Side-chain swaps in a minibinder against a Bernardetia T9SS sorting domain

The starting design was an 88-residue helical minibinder set against a T9SS type A sorting domain-containing protein from Bernardetia sp., possibly a single domain of that protein. All structures and binding changes here were computed, and none was observed experimentally.

Target sequence: LLVYPNPIQDVVKVKSKDKILAIDILNVQGQVVSSVQNSNTIKLNNVAKGMYLLKVTTDKGIQTKRIVKE

Starting binder sequence: MELSEEAYQEMRELILEFAAVLIERFKKNRGLKSRRQAINSFRTIFSIIYSSYAANYEPTEEDRERFRRQRERMLRRFERRLDEVERS

Modelled complex:
């Protein structure tokens, strides 16, 4: 699972060998602040700077990563 | 797939990174309401990260027991950290 660009500013792109079904961005309180279906790209332009949980759902499972919006 | 030691430690480290941010936020805004919010946030983040790993790794009963004990230890440590912040 590749997450870019680095650094992250107003967009997150995900590259996976598996089919991406959804991308969710969660804040430190566990609330979903952005979500897309059937896409490898999610916008963060209306999301405050800080640390978030990236949750990527694929046809093979779920992967989570820490991301930081700058 | 069983929960490997590497996957277990990765899950734990991710939870701890978020816990640290919650502690730093609590340092800036203390009180009973903020304490309740921090505990609720910790429980929520813990559950989300655990569920993501469990979805991938078909945990055994031994894995579930290990995780339950770890959850209890981490919650107690998190609460102690909140108490320490309020005393400082």
């Amino acid at each position: 699972l590749l997450v870019y660009p680095n650094p992250i500013q107003d967009v997150v792109k995900v590259k996976s060998k598996d089919k991406i079904l959804a991308i969710d961005i969660l804040n430190v309180q566990g609330q979903v602040v952005s979500s897309v279906q059937n896409s490898n790209t999610i916008k963060l332009n209306n999301v405050a700077k800080g640390m978030y949980l990236l949750k990527v759902t694929t046809d093979k499972g779920i992967q989570t990563k820490r991301i930081v919006k700058e | 797939m069983e929960l490997s030691e590497e996957a277990y430690q990765e899950m734990r480290e991710l939870i701890l990174e978020f816990a640290a941010v919650l502690i730093e936020r609590f340092k800036k805004n203390r009180g009973l309401k903020s304490r309740r919010q921090a505990i609720n946030s910790f429980r929520t983040i813990f559950s989300i990260i655990y569920s993501s790993y469990a979805a991938n790794y078909e945990p055994t009963e031994e894995d579930r027991e290990r995780f339950r004990r770890q959850r209890e230890r981490m919650l107690r440590r998190f609460e102690r950290r909140l108490d320490e912040v309020e005393r400082s």

Two binder helices lay across the target's strands and loops. Helix 1, from Leu14 to Arg25, covered target Val28, Met51, Tyr52, Leu53 and Arg66. Helix 2, from Ser41 to Asn56, ran from the target's Val28–Gly30 loop past its Leu26 and Leu53 to its Ile62. Each round began from the running best, initially this design. Residues below are the binder's unless assigned to the target.

Round 1. The swap was Ser52Ala in helix 2, where the serine rested against target Ile62. According to the prediction, the variant bound the target better than the starting design. Alanine kept the same contact. It favors helices and has no hydroxyl to bury beside a hydrocarbon side chain, either of which may have helped. The swap was carried forward.

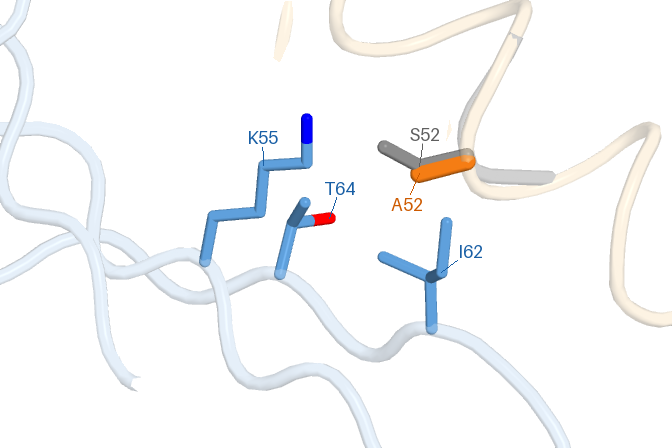
Ser52Ala near target Lys55, Ile62 and Thr64, with the old side chain gray, the new one orange and target residues blue. Dashes in these pictures mark polar contacts in a single prediction; the text follows the consensus of the predictions, so the two can differ.

Round 2. Ser88Gln changed the binder's C-terminal residue, which had no lasting contact with the target. The predicted association seemed to deteriorate. Glutamine made no contact either, while Glu17 lost its packing against target Arg66. The contacts did not explain how so remote a swap could act, and Ser88 stayed.

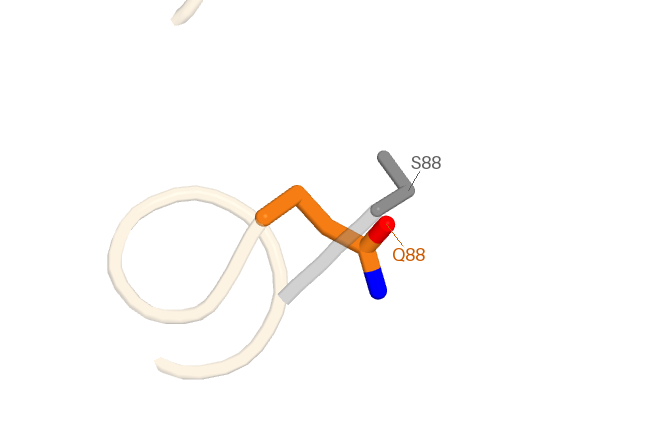
Ser88Gln, with no target residue near enough to draw.

Round 3. Pro59Met replaced a proline in the loop after helix 2, clear of the target. Compared with the running best, it was predicted to enhance affinity. Methionine also stayed off the target, so the contacts offered no reason, though freeing the backbone from the proline ring might have mattered. Met59 joined the running best.

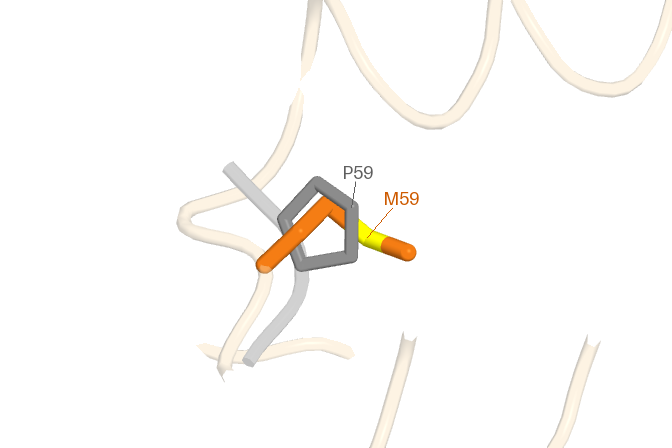
Pro59Met, with no target residue within drawing range.

Round 4. Phe18Glu, Leu22Met, Ile45Met and Asn56Gln were made together. Phe18 had lain against target Val28, Met51, Tyr52 and Leu53, Leu22 and Ile45 had touched target Val28, and Asn56 had hydrogen-bonded to the backbone of target Ile62. The variant was predicted to bind far worse than the running best, and it could not be placed reliably on the target. Putting a charge into the hydrophobic patch around Phe18 was a plausible cause, but the blame could not be assigned to one swap. All were discarded.

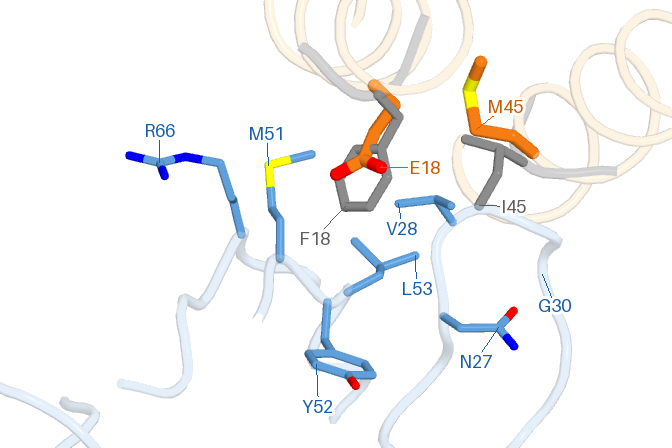
Phe18Glu and Ile45Met, with the variant laid onto the earlier design's pose, near target Val28, Gly30, Met51, Tyr52, Leu53 and Arg66.

Round 5. Asn56Pro replaced the helix 2 residue that hydrogen-bonded to the backbone of target Ile62. With this swap, the modelled association seemed to deteriorate sharply. Proline held no contact, Leu14 left target Leu53, and Ile48 traded target Leu26 and Gly30 for target Leu53, while Ala52 reached target Thr64. Proline cannot donate a hydrogen bond and tends to distort helices, so it probably both removed an anchor and shifted the binder. Asn56 was retained.

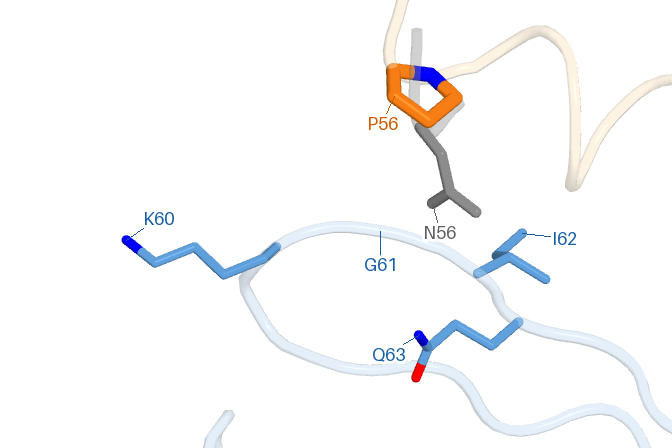
Asn56Pro beside target Lys60, Gly61, Ile62 and Gln63.

Round 6. Gln37Lys altered a helix 2 position that did not consistently reach the target. Compared with the running best, it was predicted to preserve affinity. Lysine found no partner either, which suggested that its charge simply faced solvent. The swap was not adopted.

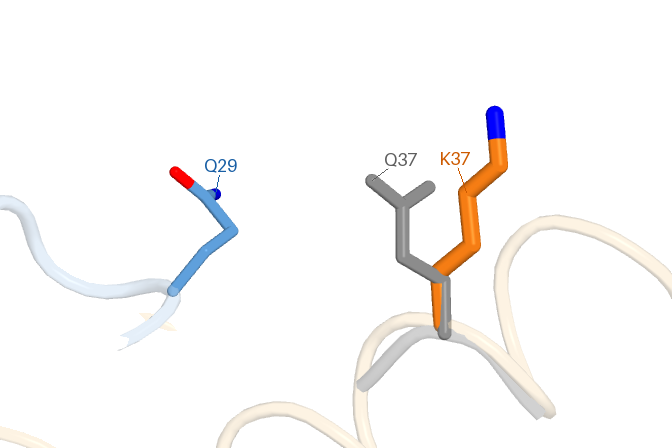
Gln37Lys near target Gln29.

Round 7. Phe18Tyr added a hydroxyl to the helix 1 ring that sat among target Val28, Met51, Tyr52 and Leu53. According to the prediction, the variant bound far worse than the running best. No trustworthy binding arrangement emerged. The largely nonpolar site probably had no room or hydrogen-bond partner for the hydroxyl. An intolerance of polar groups here would also fit the glutamate in round 4. Phe18 stayed.

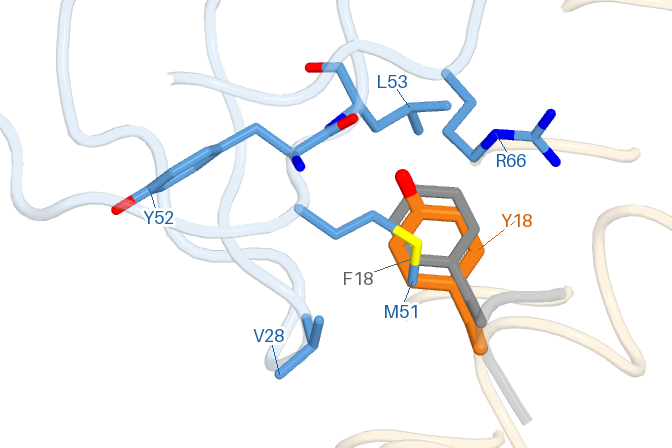
Phe18Tyr among target Val28, Met51, Tyr52, Leu53 and Arg66.

Round 8. Ile45Leu rearranged the branching of a helix 2 side chain that leaned on target Val28. The predicted association seemed to hold. Leucine touched both Val28 and Gly30 of the target, while Val21 lost target Val28. Either isomer apparently covered this loop adequately, and Ile45 remained.

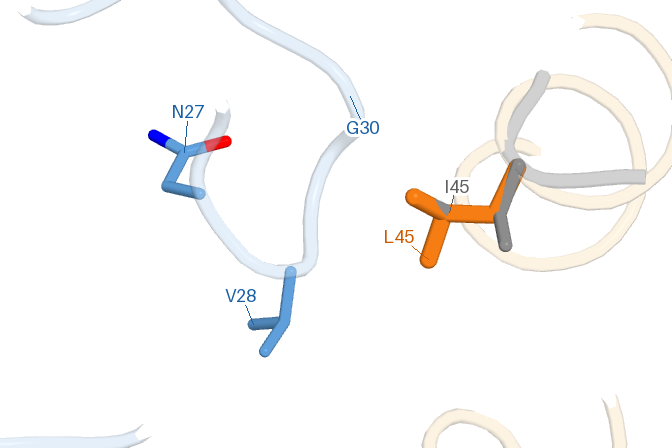
Ile45Leu near target Asn27, Val28 and Gly30.

Round 9. Ala55Pro replaced a helix 2 alanine in contact with target Ile62. Compared with the running best, it was predicted to reduce affinity. Proline lost that contact, and Asn56 lost its hydrogen bond. Leu14 came off target Leu53, Ile48 moved from target Gly30 to target Leu53, and Ala52 met target Gln63 and Thr64. The resemblance to round 5 suggested that proline had again disturbed the seating of this helix end. The swap was dropped.

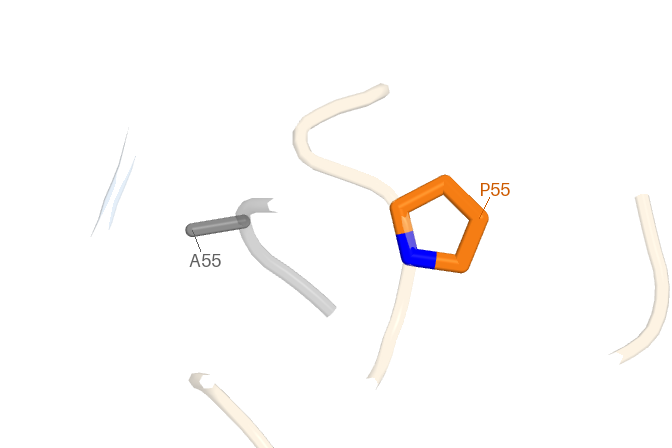
Ala55Pro, with the old binder laid onto the new pose and no target residue close enough to show.

Round 10. Tyr53Ala removed a large helix 2 ring that only grazed target Thr64. According to the prediction, the variant bound better than the running best. Alanine did not reach the target, and Ile48 and Ile49 lost their contacts with target Leu26 and Leu53, respectively. The contacts therefore did not explain the gain, although shedding a bulky, little-used ring may have let the helix settle more comfortably. Ala53 was carried forward.

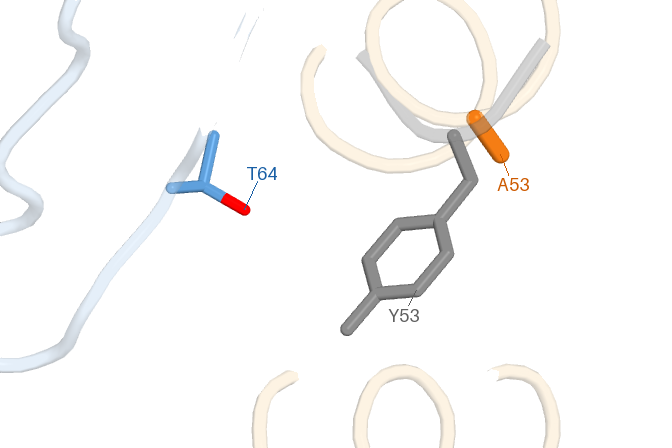
Tyr53Ala near target Thr64.

Round 11. Glu17Asp shortened the helix 1 acid that lay along target Arg66 and formed a salt bridge with it. The computed association seemed to hold. Aspartate kept both interactions and also touched target Met51, so side-chain length appeared to matter little. Glu17 stayed in the running best.

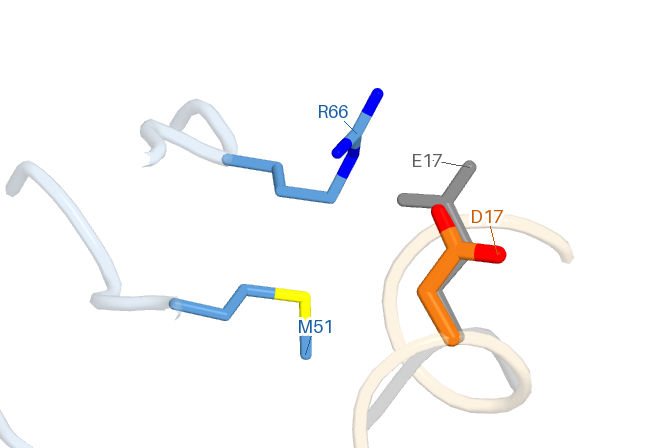
Glu17Asp beside target Met51 and Arg66.

Round 12. Arg25Glu reversed the charge of a helix 1 residue resting on target Val28. Compared with the running best, it was predicted to preserve affinity. Glutamate made no lasting contact, implying that neither the arginine's charge nor its touch on the loop had contributed much. The swap was set aside.

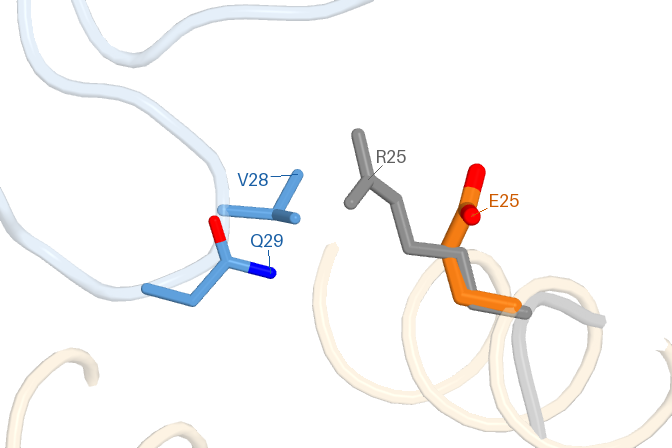
Arg25Glu near target Val28 and Gln29.

Round 13. Tyr8Phe took the hydroxyl off a helix 1 ring lying away from the target. According to the prediction, the variant bound much like the running best. Phenylalanine was also outside the interface, which probably explained why a hydroxyl mattered so much less here than at position 18. Tyr8 was kept.

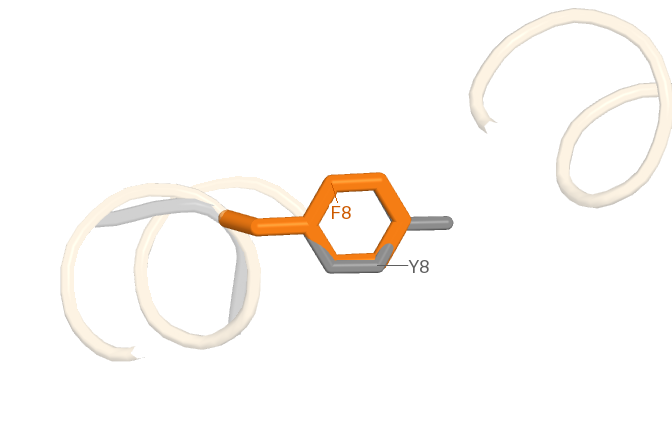
Tyr8Phe, with no target residue nearby to draw.

Round 14. Glu17Ala removed the acid that paired with target Arg66. With this swap, the predicted association seemed to hold. Alanine touched target Met51 and Arg66 but could form no salt bridge. The bridge thus appeared dispensable, as can happen when water competes for exposed charges. The running best was unchanged.

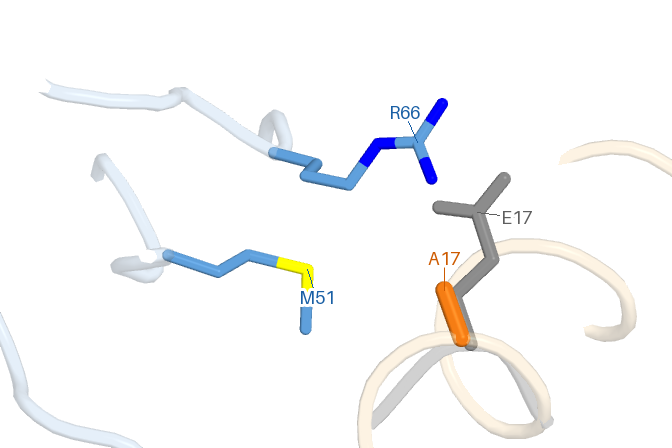
Glu17Ala beside target Met51 and Arg66.

Round 15. Ser41His put a ring in place of a small helix 2 side chain next to target Gln29. Compared with the running best, it was predicted to reduce affinity. Histidine still touched target Gln29, but Thr44 lost target Gly30. The extra bulk may have propped the helix away from the loop. Ser41 was retained.

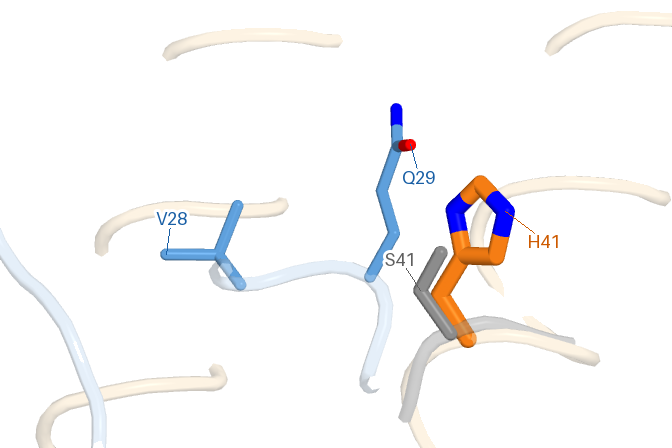
Ser41His near target Val28 and Gln29.

Round 16. Glu17Met exchanged the salt-bridge partner of target Arg66 for a long, uncharged side chain. According to the prediction, the variant bound about as well as the running best. Methionine lay against the same arginine. Together with aspartate and alanine, this suggested a position indifferent to both charge and length. The swap was not taken up.

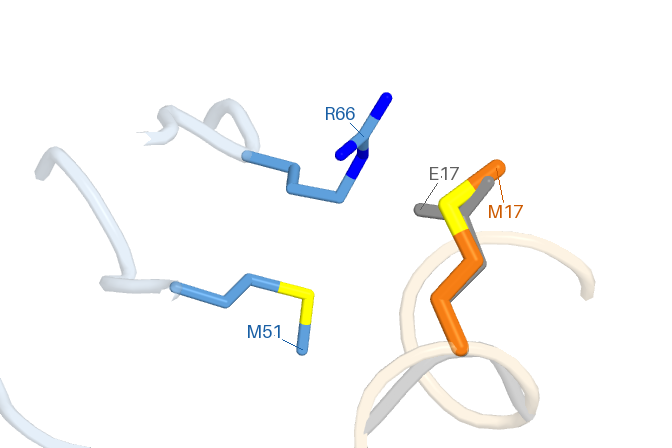
Glu17Met beside target Met51 and Arg66.

Round 17. Arg25Leu replaced the arginine on target Val28 with a shorter, hydrophobic residue. The modelled association seemed to hold. Leucine only brushed target Val28 and Gln29. As with glutamate, the position seemed too peripheral for its chemistry to count, and Arg25 stayed.

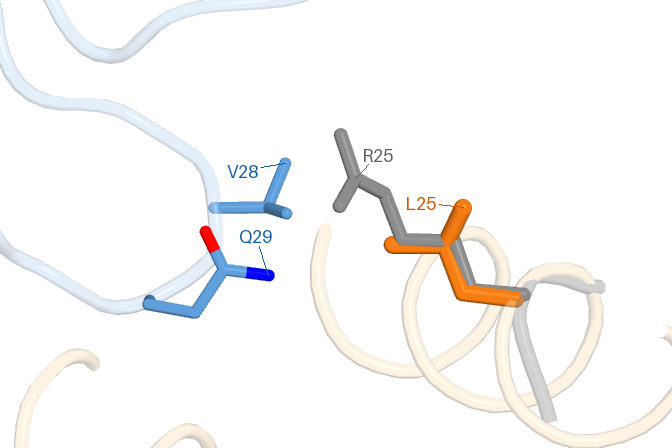
Arg25Leu near target Val28 and Gln29.

Round 18. Met1Asn, Val21Ala, Lys33Ala and Arg36Glu came together. Val21 in helix 1 had touched target Val28 and Met51, while the N-terminal Met1 and the helix 2 residues Lys33 and Arg36 had been clear of the target. Compared with the running best, the set was predicted to enhance affinity. Ala21 kept only target Met51, Arg25 left target Val28, and the other new residues made no contact. A closer fit at position 21 or less positive charge facing a lysine-rich target might have helped, but no swap was isolated. All four were carried forward.

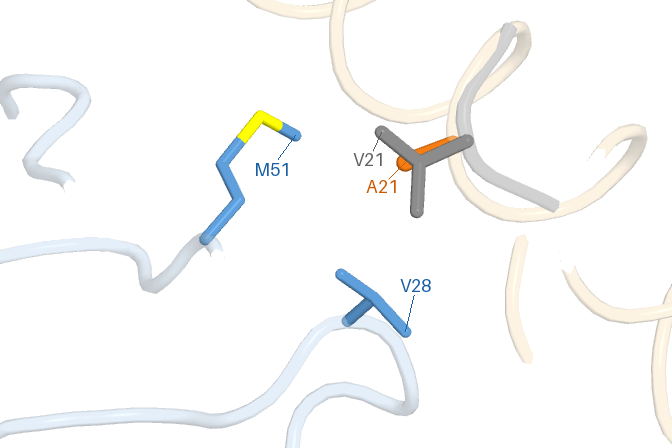
Val21Ala near target Val28 and Met51.

Round 19. Ala55Val enlarged the helix 2 side chain lying against target Ile62. According to the prediction, the variant bound much as the running best did. Valine kept the contact, suggesting that the trouble with proline had come from its backbone constraints rather than its size. Ala55 remained.

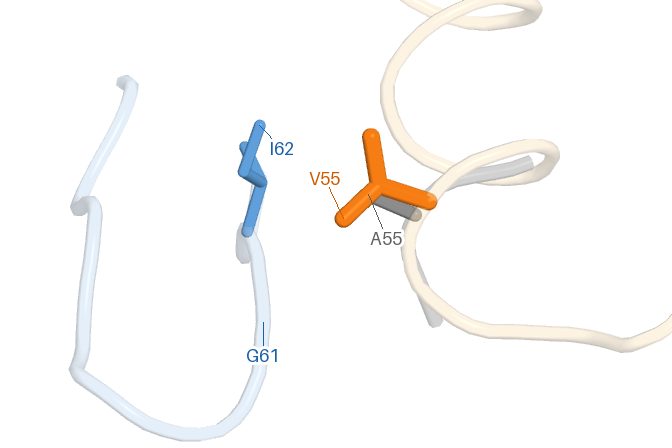
Ala55Val beside target Gly61 and Ile62.

The overall best was the round 18 design, carrying Met1Asn, Val21Ala, Lys33Ala, Arg36Glu, Ser52Ala, Tyr53Ala and Pro59Met. It was predicted to bind far better than the starting design, with a confidently modelled interface.

Final binder sequence: NELSEEAYQEMRELILEFAAALIERFKKNRGLASREQAINSFRTIFSIIYSAAAANYEMTEEDRERFRRQRERMLRRFERRLDEVERS

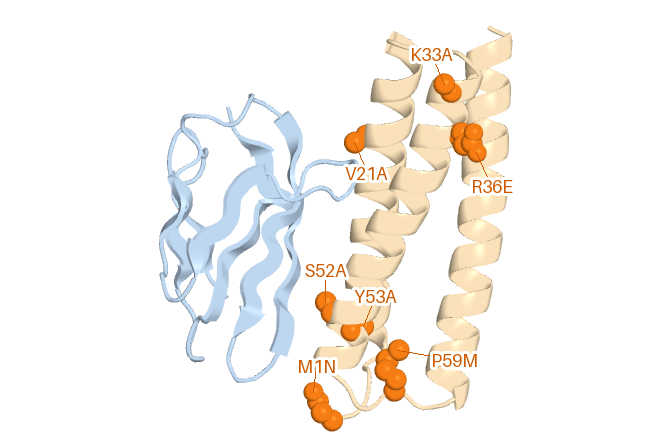
The whole final complex, with the target pale blue, the binder pale orange and side chains that differ from the start as orange spheres.

The predictions favored a binder built around a nonpolar ring at position 18, where phenylalanine finally met target Val28, Met51, Tyr52, Leu53 and Arg66. Hydrophobic neighbors surrounded it: Leu14 on target Leu53, Thr64 and Arg66, Ala21 on target Met51, and Leu22 and Ile45 on target Val28. Leucine served equally well at 45. Along the target loop, small Ser41 was preferred to histidine beside target Gln29, with Thr44 and Ile48 over target Gly30.

At target Ile62, the predictions favored alanine over serine at 52, alanine or valine at 55, and an undistorted helix presenting Asn56 for its hydrogen bond to the target backbone. Alanine also outperformed tyrosine at 53. Positions 17 and 25 accepted charged and nonpolar side chains alike, so the salt bridge to target Arg66 appeared optional. The choices to avoid, on these predictions, were a polar group at 18, proline at 55 or 56, and bulk at 41.